The target is a DUF302 domain-containing protein from Azonexaceae.

Target sequence: MVEAGDFRSTHEALVEAVEAEGLIVGAVIPFGRMLDRTAGALEAEMNPLVEAEIVQFCSAGLAWQMVVEDPGQIAFCPLSVAIYVTAAEPGRVTMVYRSTGGATPARIKAEALLFRLVERAAELARLRW

Starting nanobody, numbered sequentially rather than by an antibody scheme: EVQLVESGGGLVQPGGSLRLSCTASGMTSSYSFMGWYRQAPGNQRELAATILTGSSPSYADSVKGRFTISRDKNTVYLQMNSLKPEDTAVYYCHLFLIGRYGPDEEYWGQGTQVTVSS

The two are predicted to dock like this:
């Protein structure tokens, strides 16, 4: 359940979950602000995302294993989780990630990490309320 | 204590079919990859097929279109059609439990021999 907290509490919970895995957040992309600027330029009336960020992080071990399996798997790096709130559902905070699937051992491990981060972040965000 | 119970292997002629099954008991979480790895003599163990809870399956290129993996809760099935001699291997059920608050856990079955020979 992802709506127990507000956007900022969910962001903080996700960062905490990433750090609990021994990883460091590499970047936070303020995607909502980017869309606000684009909406003005395109003469759009409303940004569909009230708040949106993309949180990026690296696992050096997973990256190494992915590249050893197949150099083209660099395309999965860095891993990220997006957090957003839509105008249509302003009380609902959503986390989403691009699946790495199960085609190789490294992809399985990356998928497990992404799932675990989202589940922990959702639980932590609820507990702060 | 997680246990994997496998069944369904055997000897078949080229072009034949077999269906493997594996049931997991004692799981502390239902969110997992379940699937099959295989190992021919002298080779490394390799993925044949796996499926994540509630998601699409993944297949090795060598079996795409001939093998179909499916899953009902804690039981996974591998339907193997159009079998070829190169499919001869020991097939191991594989369970990868995704840890929510602890480490991921991996479990392997005892292995089931599949032999494709004329």
């Amino acid at each position: 359940m992802v709506e127990a907290g507000d956007f900022r509490s969910t962001h903080e919970a996700l960062v905490e979950a990433v750090e609990a895995e021994g990883l460091i957040v590499g970047a936070v992309i303020p995607f909502g602000r980017m869309l606000d600027r684009t909406a003005g330029a395109l003469e759009a009336e409303m940004n569909p995302l009230v708040e949106a960020e993309i949180v990026q992080f690296c696992s050096a071990g997973l990256a190494w294993q992915m590249v050893v399996e197949d150099p083209g798997q660099i395309a999965f790096c860095p891993l990220s989780v997006a957090i957003y709130v839509t105008a249509a559902e302003p009380g609902r905070v959503t986390m989403v990630y691009r699946s790495t699937g199960g085609a190789t051992p490294a992809r399985i491990k990356a998928e497990a990490l992404l799932f675990r981060l989202v589940e922990r972040a959702a639980e932590l965000a609820r507990l702060r309320w | 204590e997680v246990q994997l119970v496998e069944s369904g292997g055997g000897l078949v002629q080229p072009g034949g079919s077999l269906r493997l099954s594996c049931t997991a008991s004692g799981m502390t979480s239902s969110y997992s990859f379940m699937g099959w790895y295989r190992q021919a003599p002298g080779n490394q163990r390799e993925l044949a097929a796996t499926i994540l809870t509630g998601s699409s399956p993944s297949y090795a290129d060598s079996v795409k279109g001939r093998f179909t993996i499916s899953r009902d809760k804690n039981t996974v099935y591998l339907q193997m059609n159009s079998l070829k001699p190169e499919d001869t291997a020991v097939y191991y059920c594989h369970l990868f439990l995704i840890g929510r608050y602890g480490p991921d856990e991996e479990y392997w079955g005892q292995g089931t021999q599949v032999t494709v020979s004329s």

All structures and binding effects described here are computed, not measured, and may be mistaken.

## Design 1: positions 33 and 101

In terms of predicted binding, p.Phe33Glu + p.Tyr101Arg is a large step backward from the starting nanobody, which is the baseline until a design improves on it. Phe33 in CDR1 lies against target Gly101, Gly102, Ile108 and Glu111, while Tyr101 in CDR3 hydrogen-bonds to target Glu123. The variant cannot be placed reliably. A carboxylate beside Ile108 and Glu111 would plausibly trade nonpolar contact for repulsion, though either substitution may contribute.

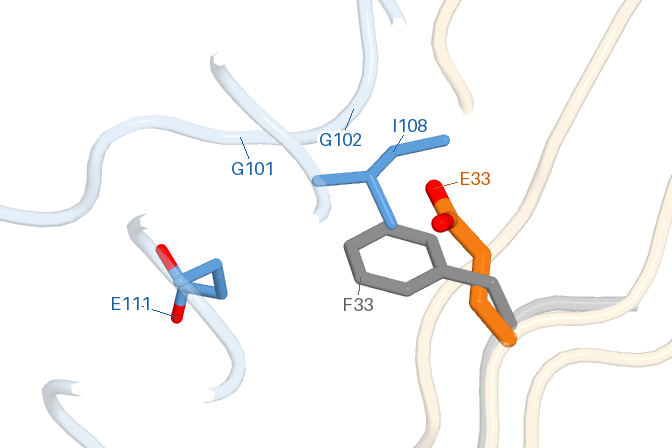
p.Phe33Glu overlaid on the baseline pose, with the old side chain gray, the new one orange, and target Gly101, Gly102, Ile108 and Glu111 blue. Throughout, dashed lines are the polar contacts of just the one model drawn; the text goes by what most predictions agree on, which may be fewer bonds.

## Design 2: positions 31 and 98

The pair p.Tyr31Trp + p.Ile98Asp leaves the nanobody a weaker predicted binder. In the baseline, Tyr31 of CDR1 and Ile98 of CDR3 both meet target Phe115, and Ile98 also covers target Ala112. The new contacts are uncertain, but aspartate would be costly to strip of water against this nonpolar helical surface.

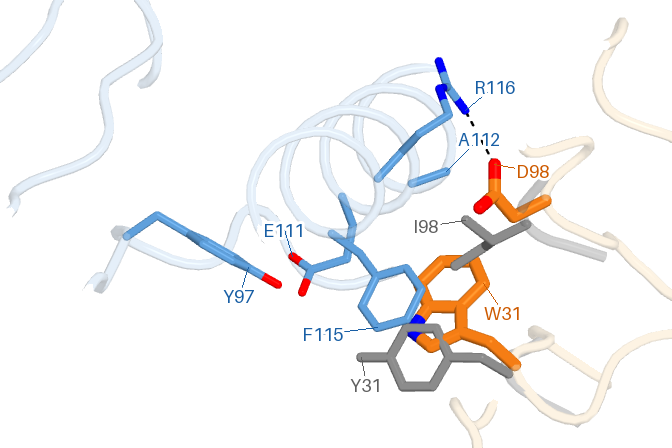
p.Tyr31Trp + p.Ile98Asp with target Tyr97, Glu111, Ala112, Phe115 and Arg116.

## Design 3: positions 33 and 104

Introduce p.Phe33Pro + p.Asp104Ser and the result is a steep decline in computed binding. No dependable arrangement of the complex emerges. Proline lacks the broad ring of Phe33 and restricts the backbone, while neutral serine cannot reproduce the salt bridge from CDR3 Asp104 to target Arg116. Either loss could explain the decline.

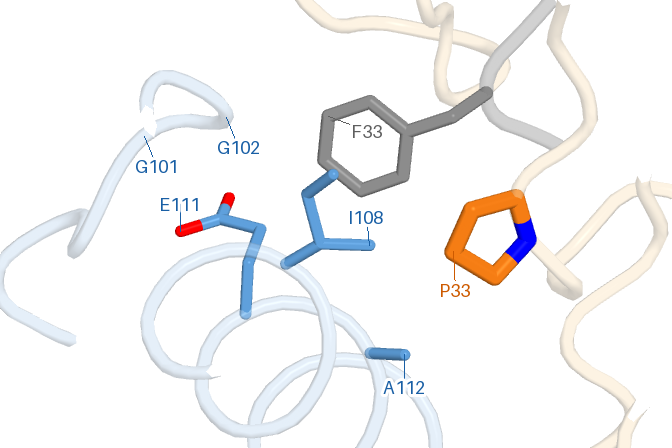
p.Phe33Pro beside target Gly101, Gly102, Ile108, Glu111 and Ala112.

## Design 4: positions 31 and 33

With p.Tyr31Glu + p.Phe33Ile set against the baseline, the predicted advantage goes to the baseline. Glu31 still meets target Phe115, but Ile33 reaches only Ile108, giving up target Gly101, Gly102 and Glu111. The backbone hydrogen bond from binder Gly99 to target Arg116 also disappears. Hydrophobicity alone seems insufficient at position 33, where a flat ring spans the target's loop and helix.

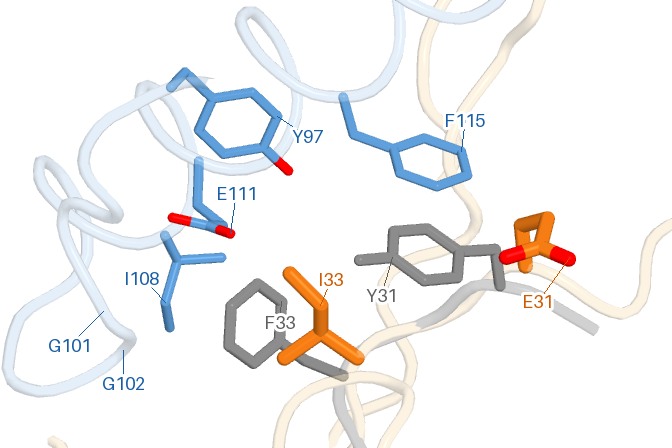
p.Tyr31Glu + p.Phe33Ile with target Gly101, Gly102, Ile108, Glu111 and Phe115.

## Design 5: positions 52 and 104

For modelled binding, p.Leu52Ile + p.Asp104Leu is a major setback from the baseline. Leu52 in CDR2 rests against target Glu111, and isoleucine moves its branch point closer to the backbone. Leu104 removes the charge that pairs with target Arg116. That seems the more disruptive change, but the variant's position is unresolved and the two effects cannot be separated.

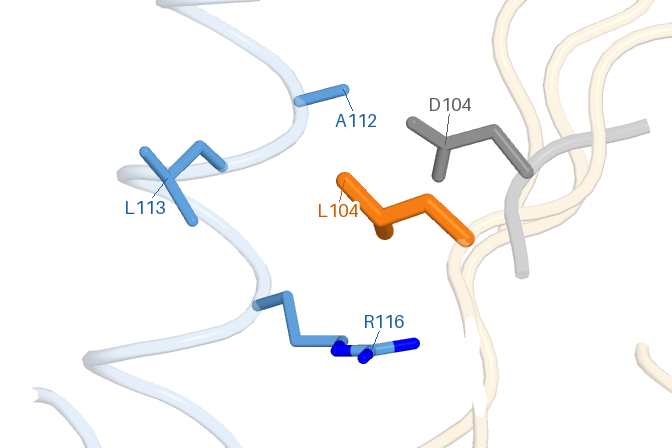
p.Asp104Leu near target Ala112, Leu113 and Arg116.

## Design 6: positions 31 and 58

The substitutions p.Tyr31Val + p.Ser58Asn leave a nanobody expected to bind more weakly. Ser58 in CDR2 hydrogen-bonds to the backbone of target Gly102. Asparagine is also polar but may be too long for that geometry, and valine offers target Phe115 less surface than tyrosine does. Without a trustworthy model of the complex, both explanations remain tentative.

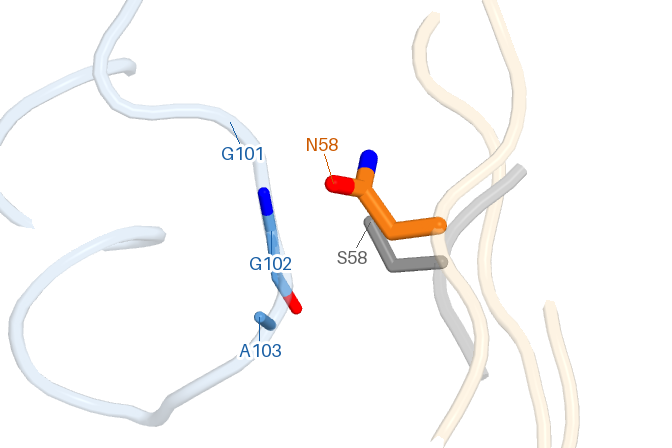
p.Ser58Asn beside target Gly101, Gly102 and Ala103.

## Design 7: positions 33 and 96

Introducing p.Phe33Tyr + p.Phe96Tyr brings a decline in predicted binding. Tyr33 gains a hydrogen bond to the backbone of target Gly101. In CDR3, Tyr96 keeps target Ile108 and Lys109 but loses Ala112, and binder Gly99 no longer bonds to target Arg116. The new bond may not repay the cost of drawing the added hydroxyls out of water.

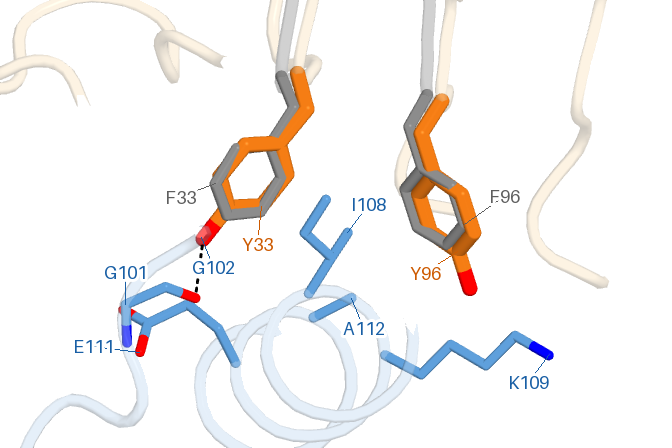
p.Phe33Tyr + p.Phe96Tyr with target Gly101, Gly102, Ile108, Lys109, Glu111 and Ala112.

## Design 8: positions 56 and 100

Between p.Ser56Gly + p.Arg100Leu and the baseline, the computed advantage goes to the variant, which becomes the new baseline. Arg100 in CDR3 forms a salt bridge with target Glu119. Leu100 instead lies across target Phe115, Arg116 and Glu119, and its backbone hydrogen-bonds to target Arg120. Binder framework residue Tyr37 also gains contact with target Pro105.

Charged side chains have nonpolar stems, and those of Arg116 and Glu119 apparently join Phe115 in a surface suited to leucine. Position 56 in CDR2 makes no lasting contact before or after, although glycine could help through loop conformation.

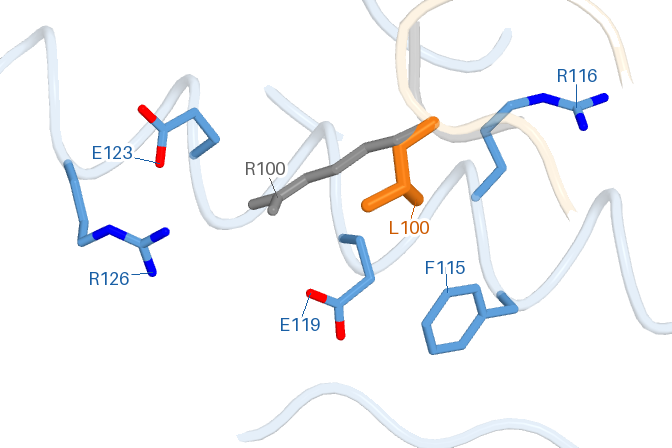
p.Arg100Leu with target Phe115, Arg116, Glu119, Glu123 and Arg126.

## Design 9: positions 50 and 58

In predicted binding, p.Thr50Leu + p.Ser58Leu is a long step backward from the new baseline. There, Thr50 and Ser58 of CDR2 both hydrogen-bond to the backbone of target Gly102, and Ser58 also touches target Ala103. The variant has no well-defined placement. The leucines remove both hydroxyls and probably crowd this closely approached loop.

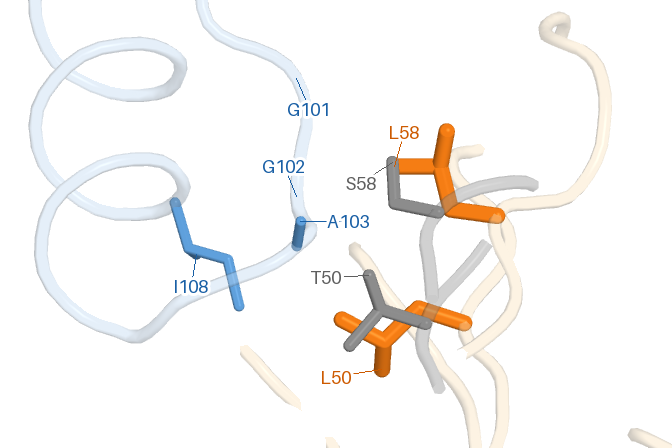
p.Thr50Leu + p.Ser58Leu beside target Gly101, Gly102, Ala103 and Ile108.

## Design 10: positions 31 and 100

The combination p.Tyr31Ile + p.Leu100Arg leaves the nanobody a much weaker binder in the predictions. Ile31 stays against target Phe115. Arg100 restores the salt bridge to target Glu119 and keeps the backbone bond to target Arg120, but gives up leucine's contact along the helix. This suggests that nonpolar fit is worth more here than an ion pair, though losing the Tyr31 ring may also matter.

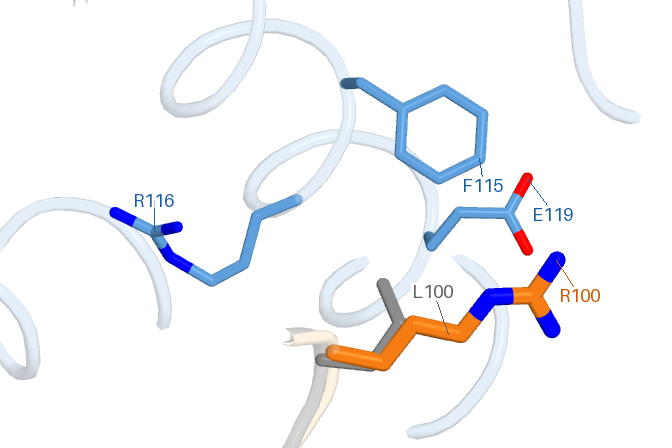
p.Leu100Arg with target Phe115, Arg116 and Glu119.

## Design 11: positions 33 and 100

Introduce p.Phe33Tyr + p.Leu100Tyr and modelled binding falls sharply. The variant's contacts cannot be assigned with confidence. Tyr33 again adds a hydroxyl to the ring that meets the target's Gly101 and Gly102, while Tyr100 may be too large and rigid for leucine's place beside target Phe115, Arg116 and Glu119.

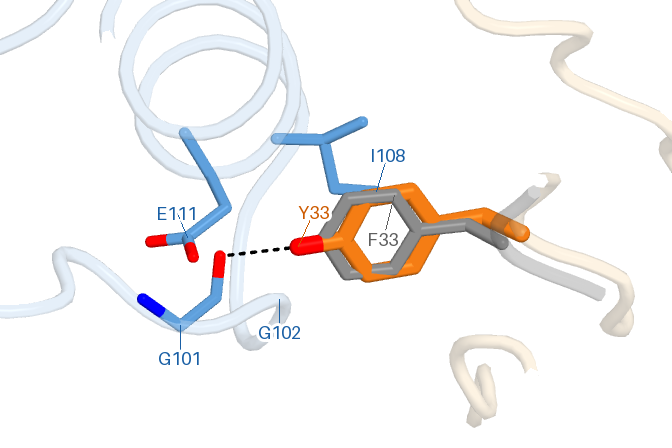
p.Phe33Tyr near target Gly101, Gly102, Ile108 and Glu111.

## Design 12: positions 33 and 96

Comparing p.Phe33Trp + p.Phe96Tyr with the baseline gives the baseline a large predicted advantage. Trp33 reaches the same target residues as phenylalanine. As in design 7, Tyr96 contacts target Ile108 and Lys109 without Ala112, and the bond from binder Gly99 to target Arg116 is lost. The larger indole may strain the fit, but the contacts do not explain the size of the drop.

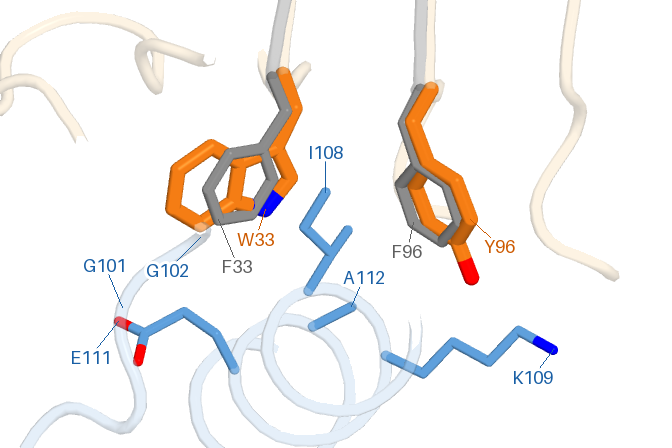
p.Phe33Trp + p.Phe96Tyr with target Gly101, Gly102, Ile108, Lys109, Glu111 and Ala112.

## Design 13: positions 99 and 102

In terms of computed binding, p.Gly99Tyr + p.Gly102Ser is an improvement over the baseline, and both CDR3 substitutions are carried forward. The contacts do not explain the gain. Tyr99 only grazes target Arg116, to which Gly99 makes a backbone hydrogen bond. Binder Ser102 gives up glycine's faint contact with target Arg120, and binder Leu100 loses its backbone bond to the same arginine. Replacing two glycines may stiffen the loop and lower the cost of ordering it on binding.

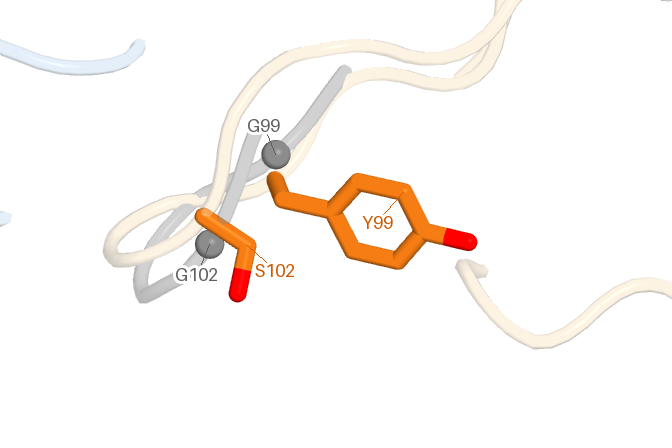
Close-up of p.Gly99Tyr + p.Gly102Ser in the binder, with no target residue near enough to be drawn.

## Design 14: positions 50 and 98

The pair p.Thr50His + p.Ile98Tyr leaves a far weaker predicted binder than the updated baseline. His50 touches target Ile108 instead of bonding to the target Gly102 backbone, and binder Phe33 loses target Gly101. Tyr98 retains target Ala112 and Phe115, and binder Leu100 regains its backbone bond to target Arg120. The larger side chains may shift the nanobody against the target loop, at a cost the recovered bond does not offset.

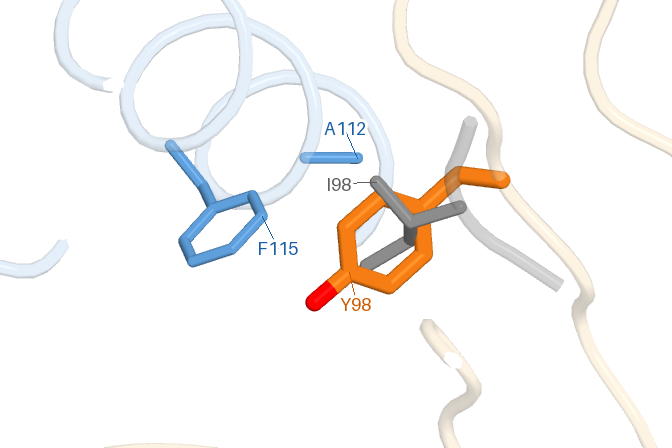
p.Ile98Tyr beside target Ala112 and Phe115.

## Design 15: positions 58 and 98

Introducing p.Ser58Arg + p.Ile98Phe produces a large decline in expected binding. Arg58 merely brushes target Ser99, Gly101 and Gly102, and neither it nor binder Thr50 hydrogen-bonds to that loop, although Thr50 still touches it. Binder framework residue Leu47 loses target Thr104. Phe98 keeps the same partners as isoleucine, so the disturbed loop contacts seem the likelier cause, though added bulk at 98 cannot be excluded.

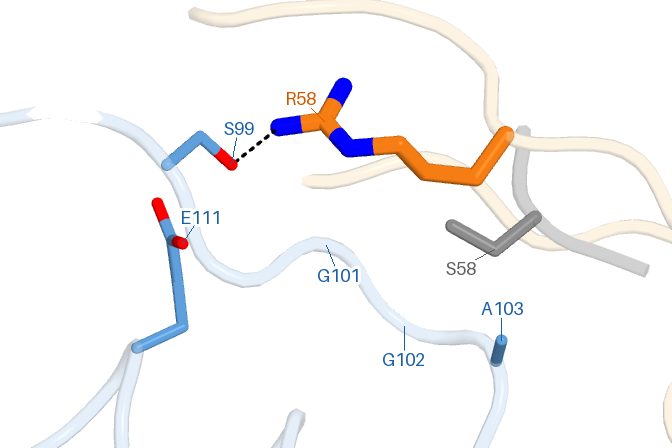
p.Ser58Arg with target Ser99, Gly101, Gly102, Ala103 and Glu111.

## Design 16: positions 33 and 96

With p.Phe33Trp + p.Phe96Arg weighed against the baseline, predicted binding strongly favors the baseline. Its two phenylalanines share target Ile108, and Phe96 also lies along target Lys109. The variant's binding mode is uncertain, but Arg96 would bring positive charge next to that lysine, while Trp33 may crowd the neighboring surface.

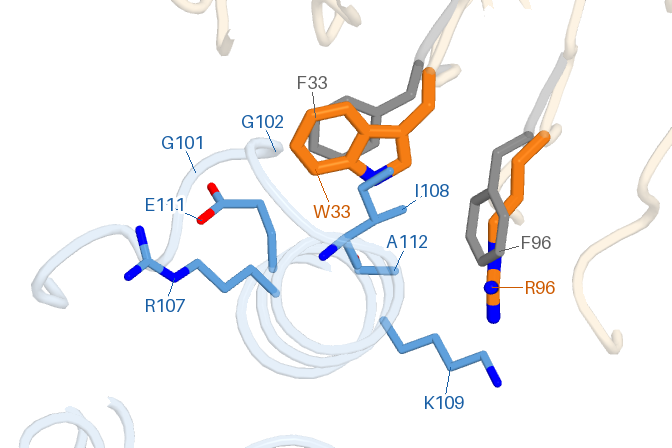
p.Phe33Trp + p.Phe96Arg overlaid on the baseline pose, with target Gly101, Gly102, Arg107, Ile108, Lys109, Glu111 and Ala112.

## The nanobody and its site

The best design overall is design 13, which carries p.Ser56Gly + p.Gly99Tyr + p.Arg100Leu + p.Gly102Ser. It is predicted to bind far better than the starting nanobody, with moderate confidence in the modelled interface.

Final sequence: EVQLVESGGGLVQPGGSLRLSCTASGMTSSYSFMGWYRQAPGNQRELAATILTGSGPSYADSVKGRFTISRDKNTVYLQMNSLKPEDTAVYYCHLFLIYLYSPDEEYWGQGTQVTVSS

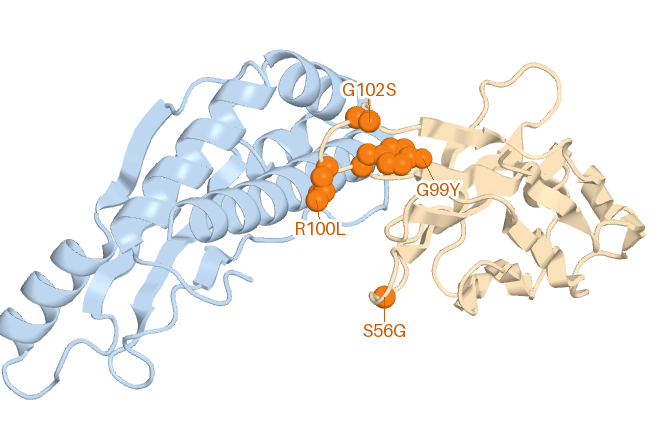
The whole final complex, with the target pale blue, the binder pale orange and the side chains that differ from the start as orange spheres.

Along the target helix, the predictions favor well-fitted nonpolar side chains. Binder Phe33 and Phe96 share target Ile108, while binder Tyr31, Ile98 and Leu100 gather around target Phe115. Polar partners complete this face, with binder Asp104 opposite target Arg116 and binder Tyr101 bonded to target Glu123. At the target loop, they favor the small hydroxyl side chains of Thr50 and Ser58, which bond to the target Gly102 backbone. Replacing the CDR3 glycines with Tyr99 and Ser102 is also favored as a pair, for reasons that remain uncertain.

The changes to avoid are inferred from paired substitutions, so none is individually established. The predictions disfavor enlarging positions 50 and 58, replacing either phenylalanine even with another aromatic, putting charge or a ring at 98, removing the charge at 104, and exchanging Leu100 for arginine or tyrosine.